Mutational analysis of a minibinder designed against an HPr family phosphocarrier protein

Target, the HPr family phosphocarrier protein of Alicyclobacillus fastidiosus: MFRKKVTVHETSLTHQEASQIVREAHRFSSDIYIEKGNKTASAKSVLGLIALMISPGETVTVAASGTDAGLAVQSISTLLEK

Starting design, a 76-residue minibinder: SLEAAYLGRKKDFAKDVQKLEKIYGVSGFKAQFEKELKAAYLEIAKNGGDFDQLFDAAMARFDRLVPEIKEAAANQ

Backbone model:
């Protein structure tokens, strides 16, 4: 399992921003999760990501497991940090 | 493969449709989504399309269903 803490750089995750993350996550076969405090959501779920209510400047953890998990964590982390 | 991309999009988006069905107390939209996505997948595969076209087709159908689910719930 790969895990990386990420400081979210941009605005709150709107539907459009969540859709971009979901698109990228769907390119990987790994299970990918975003953790905020005690809440966790699949990076492949639009509703799940929106429900996390991530604000700019918050720190979240991107976690993944599977054959491409390292690439998945890096790719999703990059999207959240820009 | 494109088939794997289709199956993955079907699985993950259908879960979100099902969550909406539970929230709004309606049914039938998961099946509608799956039928429409299968038709889109077959057309995309026939025309040599790629993952991005399939993802866009899935997202567009999901986005269209959200207001339909809300409207169906309001009419109950």
């Amino acid at each position: 399992m790969f895990r990386k803490k990420v400081t979210v750089h941009e605005t709150s995750l709107t539907h459009q921003e969540a859709s971009q993350i979901v698109r990228e996550a769907h390119r990987f076969s790994s299970d990918i999760y975003i953790e905020k405090g005690n809440k966790t959501a699949s990076a492949k779920s639009v509703l799940g990501l929106i429900a996390l209510m991530i604000s700019p400047g918050e720190t979240v953890t991107v976690a993944a497991s599977g054959t491409d998990a390292g690439l998945a964590v890096q790719s999703i982390s990059t999207l959240l940090e820009k | 493969s494109l088939e794997a991309a289709y199956l993955g999009r079907k699985k993950d988006f259908a879960k979100d449709v099902q969550k909406l069905e539970k929230i709004y107390g309606v049914s039938g939209f998961k099946a509608q989504f799956e039928k429409e996505l299968k038709a889109a997948y077959l057309e995309i595969a026939k025309n040599g399309g790629d993952f991005d076209q399939l993802f866009d087709a899935a997202m567009a159908r999901f986005d269209r269903l959200v207001p339909e689910i809300k409207e169906a719930a309001a009419n109950q």

The site on the target comprised the helical residues H15, S19, V22, R23, H26, R27, V46 and L47 and the loop residues K44 and S45. The binder met it with helices 1 and 3. All structures and outcomes below are computed predictions, and none was measured in a laboratory. Each round was compared with the parent sequence, meaning the best design up to that point.

In round 1, F13->L/F62->L was computed to be negative for binding. Binder F13 had rested against target H26 and binder F62 against target L47, and the variant could not be placed reliably on the target. Leucine is hydrophobic but smaller than phenylalanine, so the packing may have loosened, although the two mutations could not be judged separately.

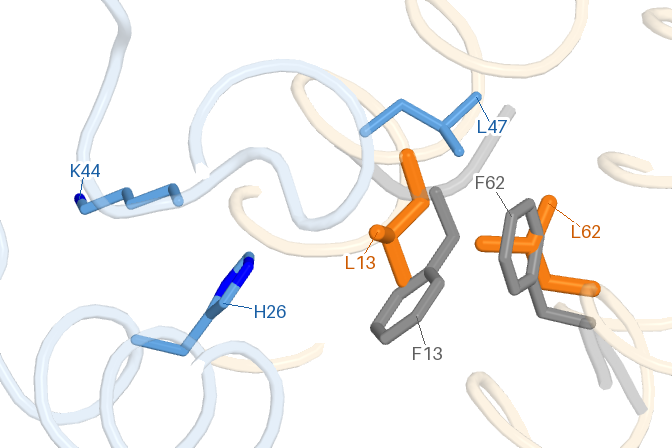
F13->L/F62->L near target H26, K44 and L47, with old side chains in gray, new ones in orange and target residues in blue. In every panel, a dashed line is a polar contact in that particular model; a bond that most other predictions lack is treated as absent in the text.

Following D16->L in round 2, the complex was predicted to be much less stable. Binder D16, on helix 1, had hydrogen-bonded to target S45 and to the backbone of target V46 and L47. No dependable binding mode emerged with leucine. A carboxylate is well suited to accepting hydrogen bonds from a hydroxyl and exposed backbone amides, and a hydrocarbon side chain would presumably leave these groups without a partner.

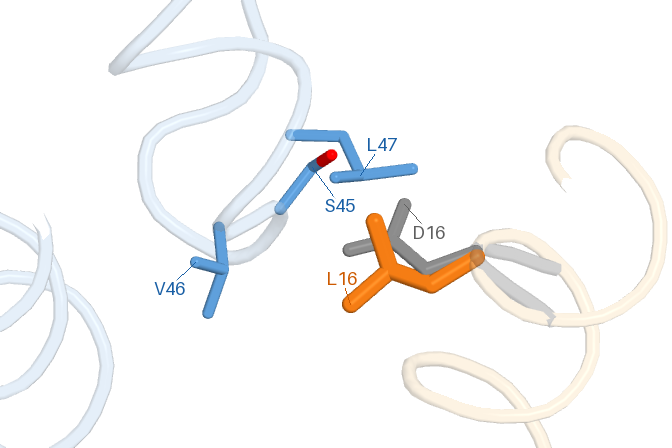
D16->L, with the variant laid onto the earlier design's pose, beside target S45, V46 and L47.

In round 3, our model estimated that F55->M diminished binding. The ring of binder F55, on helix 3, had lain against target V22 and R23, whereas the position of the methionine variant was uncertain. A flexible chain may have been a poor substitute for a broad, rigid nonpolar face.

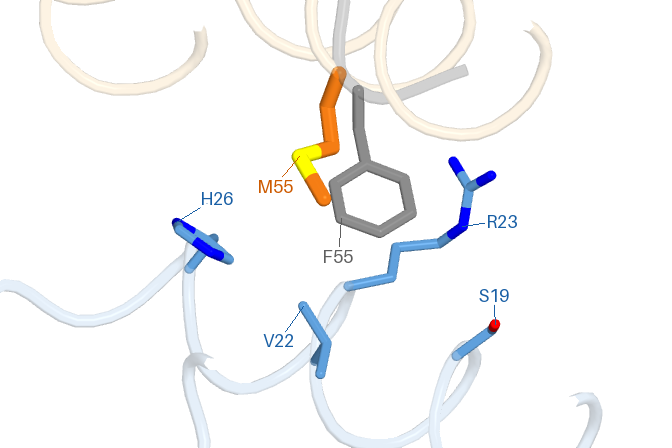
F55->M with target S19, V22, R23 and H26.

Our calculations for round 4 indicated that D16->Y/D63->S strongly disfavored complex formation. The pair replaced both the aspartate bonded to target S45, V46 and L47 and the one bonded to target H15, and no credible arrangement was found. In light of round 2, the loss of binder D16 could have been sufficient, but the effect of D63->S was not isolated.

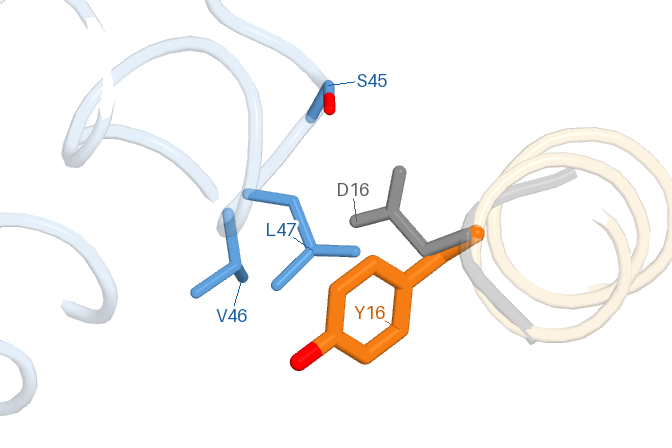
D16->Y, with the variant laid onto the earlier design's pose, beside target S45, V46 and L47.

When F13->T/F51->N was introduced in round 5, the prediction was looser binding. Both binder phenylalanines had touched target H26, and F51 had also reached target R27. The variant's contacts could not be established. Two small polar residues probably covered this patch less well, though neither could be blamed individually.

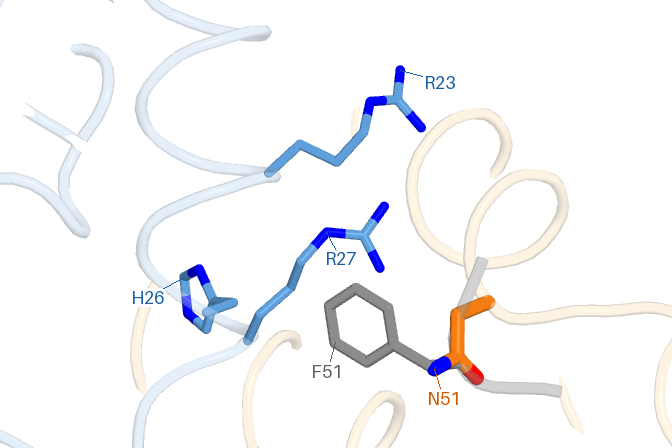
F51->N with target R23, H26 and R27.

With D52->N/D63->Y in round 6, predicted affinity decreased sharply. Binder D52 had formed salt bridges with target R23 and R27, and binder D63 a hydrogen bond with target H15. The model did not settle on a complex. Asparagine keeps the shape of aspartate without its charge, which plausibly weakened attraction to the arginines, and the bulky tyrosine may have added to the loss.

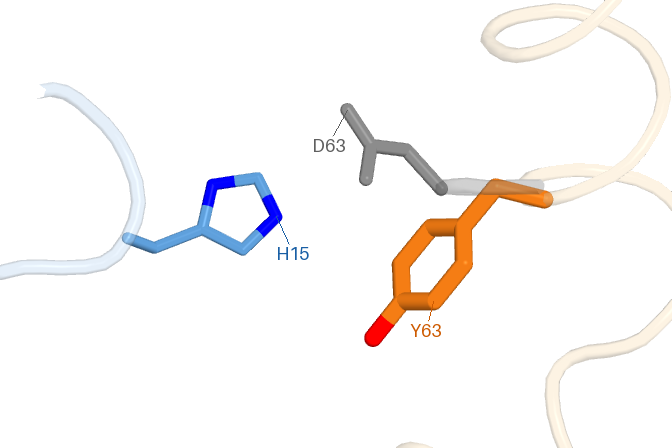
D63->Y, with the variant laid onto the earlier design's pose, beside target H15.

Round 7 computed F51->R/D52->Q against the parent sequence, and the result was negative for binding. The binder gave up the ring against target H26 and R27 and the acid paired with target R23 and R27, and its placement became unreliable. Adding a positive charge while removing a negative one would be expected to suit this basic patch poorly.

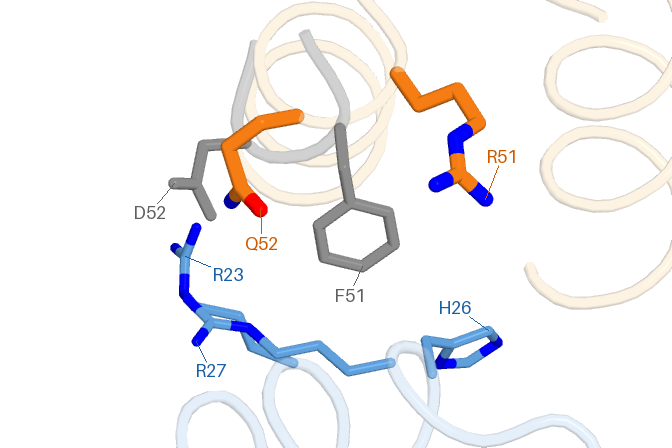
F51->R/D52->Q with target R23, H26 and R27.

Following F51->Q in round 8, the modelled complex was more stable. Where binder F51 had lain against target H26 and R27, glutamine only grazed H26, and binder F13 also lost its close contact with that histidine. These reduced contacts did not explain the gain, but they showed that the predicted complex could do without a ring at position 51. The variant became the parent sequence.

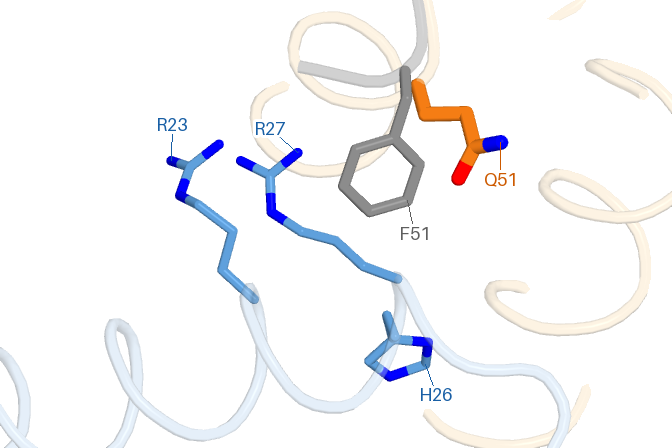
F51->Q with target R23, H26 and R27.

For round 9, our model estimated that F13->W weakened binding. Binder F13 now only brushed target H26 and V46, and tryptophan made firmer contact with V46. However, binder D12 lost its contact with target H26, and binder M59 its contact with target V46. The larger ring may have gained its place at the expense of its neighbors.

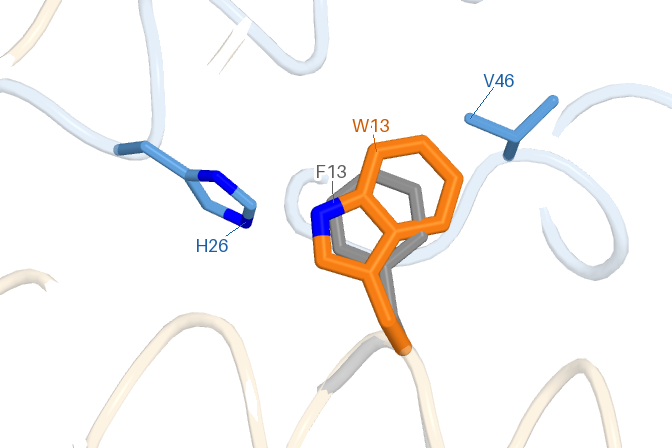
F13->W with target H26 and V46.

In round 10, our calculations indicated that K19->E/D52->N heavily disfavored complex formation. Binder K19 had been in marginal contact with target S45 and L47, while binder D52 had paired with target R23 and R27. The variant had no well-defined position on the target. This was another large loss involving D52->N, which pointed to the charge at 52, although that mutation was never tested alone.

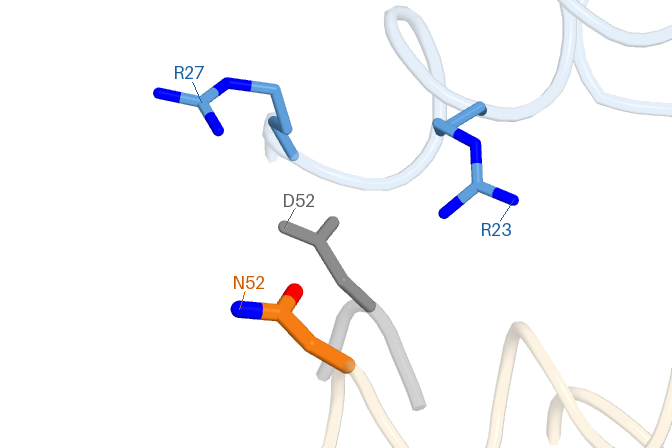
D52->N with target R23 and R27.

Introducing D16->S in round 11 gave much looser predicted binding. The hydrogen bonds from binder D16 to target S45 and the V46 and L47 backbone gave way to a complex that could not be modelled with confidence. Serine is polar, but short and uncharged. Together with leucine and tyrosine, it suggested that this position depended on the charge and geometry of the carboxylate.

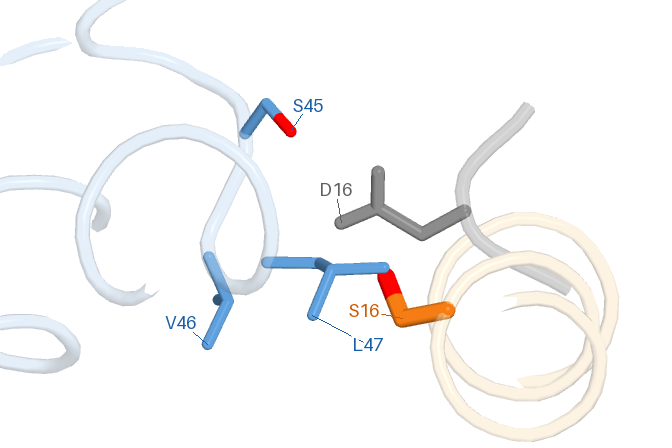
D16->S with target S45, V46 and L47.

With D52->E in round 12, computed affinity stayed about the same. Glutamate preserved the salt bridges to target R23 and R27, although binder D12 lost contact with target H26. The long, flexible arginines could apparently accommodate either acid, so charge seemed to matter more than length. The parent sequence kept D52.

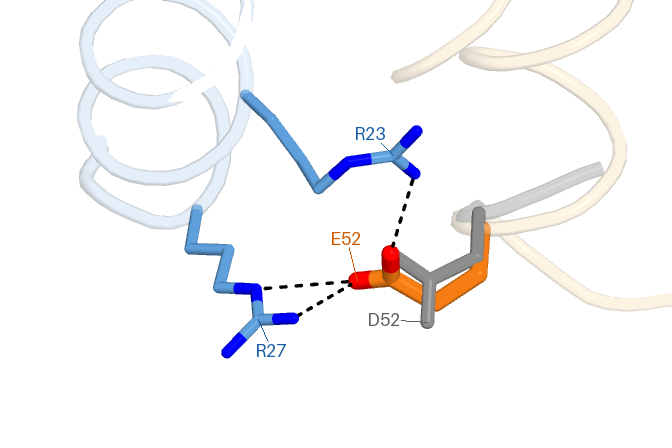
D52->E with target R23 and R27.

In round 13, K19->F/D56->W was computed to be unfavorable for binding. Binder K19 had skimmed target S45 and L47, and the phenylalanine merely skimmed L47. Tryptophan at binder position 56 spread over target S19, Q20 and R23, but the salt bridge from D56 to R23 was gone. The added surface may not have repaid the lost ion pair, though a cost from K19->F could not be excluded.

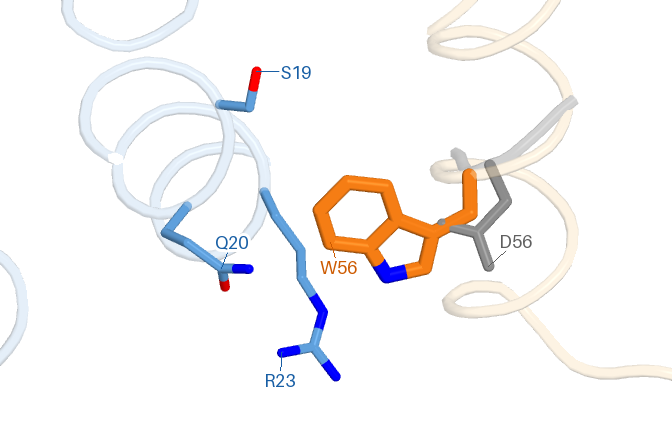
D56->W with target S19, Q20 and R23.

Following F55->Y in round 14, the complex was predicted to be less stable. In this parent sequence, binder F55 contacted target V22, R23 and H26. Tyrosine kept V22 and R23 and hydrogen-bonded to the side chain and backbone of target S19, but no longer lay against H26. The new bonds may not have offset burying a hydroxyl and shifting the ring. As with methionine, the plain phenyl ring appeared to fit better.

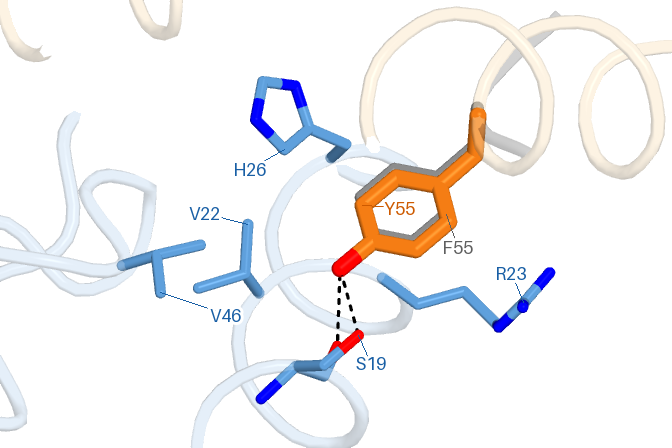
F55->Y with target S19, V22, R23, H26 and V46.

In round 15, our model estimated that R9->M/A31->K greatly boosted binding. Binder R9, on helix 1, had hydrogen-bonded to target H26 in the starting design but by now only leaned against it, as did the methionine that replaced it. Binder position 31, on helix 2, had no consistent target contact before or after. Binder Q51 gained a hydrogen bond to the backbone of target H26. Removing a positive charge near an arginine-bearing target helix may have helped, but an indirect effect of K31 was also possible. Both mutations were carried into the new parent sequence.

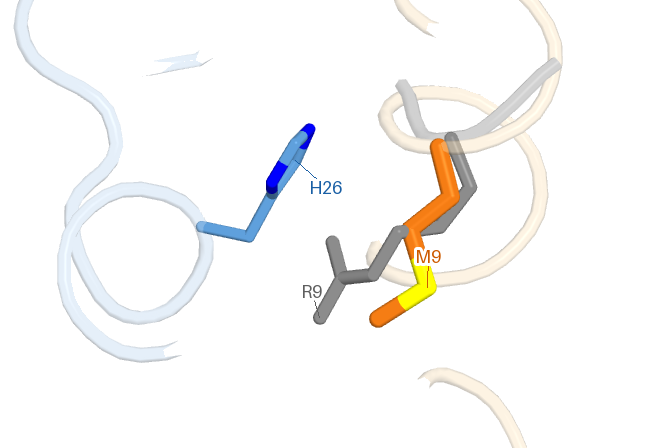
R9->M with target H26.

Our calculations for round 16 indicated that K19->Y/D63->I disfavored complex formation. Like the lysine before it, tyrosine at binder position 19 made only glancing contact with target L47. Isoleucine touched target H15 but could not reproduce the hydrogen bond from binder D63, and binder M59 lost a contact it had with H15 in the parent sequence. The histidine may have preferred an acidic partner, although the mutations were not separated.

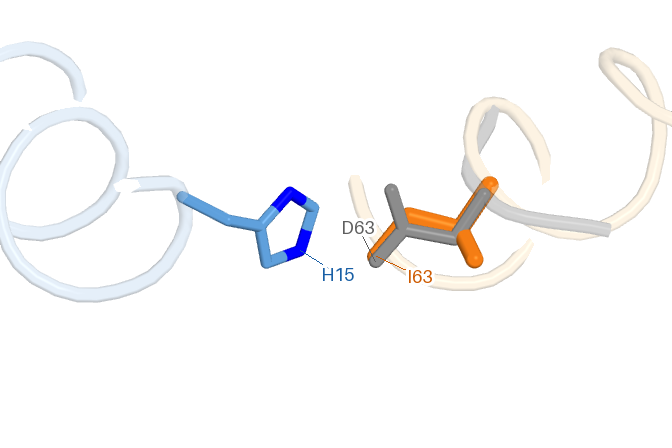
D63->I with target H15.

When L20->M was introduced in round 17, predicted binding held about steady. Both side chains at this helix 1 position of the binder rested against target L47, which suggested that either aliphatic chain could supply the hydrophobic contact. The parent sequence kept L20.

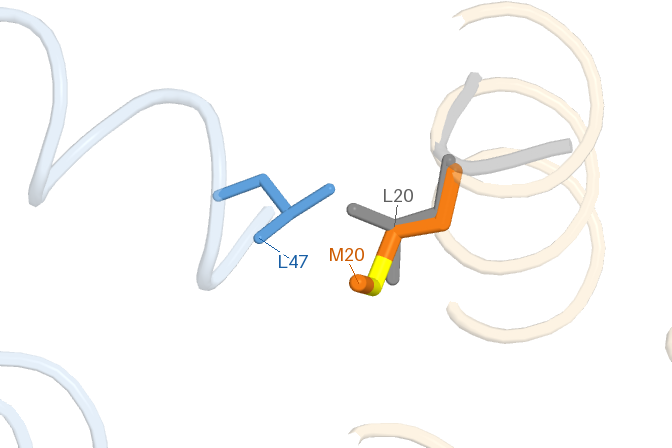
L20->M with target L47.

With Q51->F in round 18, predicted affinity increased. Binder position 51 traded its hydrogen bond to the target H26 backbone for ring contacts with target H26 and R27, and binder F62 gained a contact with target V46. This reversed the mutation favored in round 8, now in a binder carrying M9 and K31. The preference at 51 therefore seemed to depend on its surroundings, perhaps on whether binder arginine or methionine shared target H26 with it. The variant became the parent sequence.

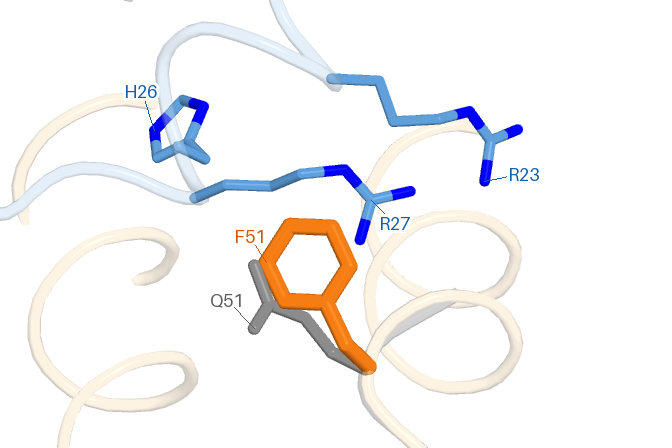
Q51->F with target R23, H26 and R27.

In round 19, L20->P was computed to be negative for binding. Proline still touched target L47, as binder L20 had, and binder K19 gained a hydrogen bond to target S45, so the contacts alone did not account for the loss. Unlike leucine and methionine, proline lacks a backbone amide hydrogen, and it may have strained helix 1 about one turn from binder D16.

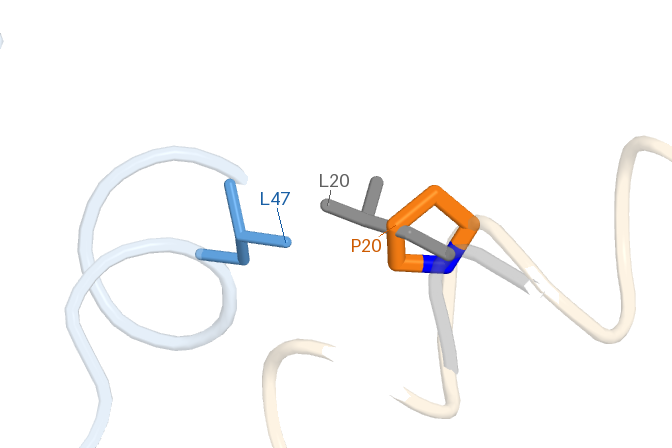
L20->P with target L47.

The best design overall was that of round 18. It differed from the start only by R9->M/A31->K, had a confidently modelled interface, and was predicted to bind far better.

Final design: SLEAAYLGMKKDFAKDVQKLEKIYGVSGFKKQFEKELKAAYLEIAKNGGDFDQLFDAAMARFDRLVPEIKEAAANQ

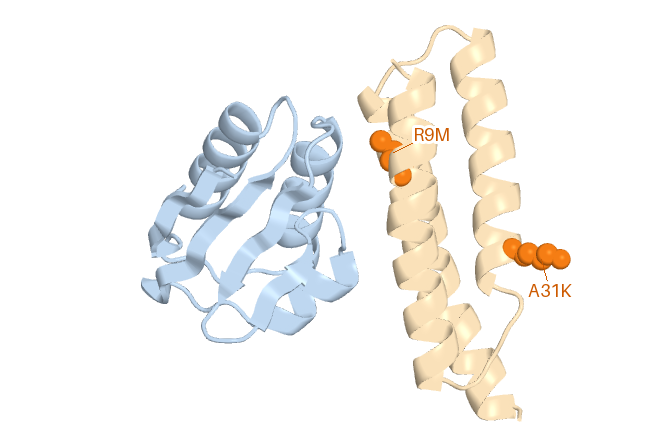
The whole final complex, with the target in pale blue, the binder in pale orange and the side chains changed by R9->M/A31->K as orange spheres.

Taken together, the predictions favored a binder with acids at specific polar sites and hydrophobic residues between them. The clearest requirement was aspartate at binder position 16, bonded to target S45 and the backbone of V46 and L47; every variant that replaced it fared far worse. Target R23 and R27 were best served by aspartate or glutamate at binder position 52. Binder D56 paired with target R23 and binder D63 with target H15 were also favored, although the evidence for losing any of these last acids came from double mutations.

Among the hydrophobic positions, the predictions favored phenylalanine at binder 55 against target V22 and R23, and leucine or methionine at binder 20 against target L47. Binder M59 covered target S19 and V46, and binder F62 covered target V46 and L47. Around target H26, the preferred binder combination was M9, accompanied by K31 outside the interface, with F51 alongside and D12 supplying a hydrogen bond. The predictions argued against neutralizing the interface acids, a positive charge at binder 51 in place of the neighboring acid's negative one, tryptophan at 13, methionine or tyrosine at 55, and proline at 20. New contacts alone were a poor guide, since several variants gained them and were still predicted to bind more weakly.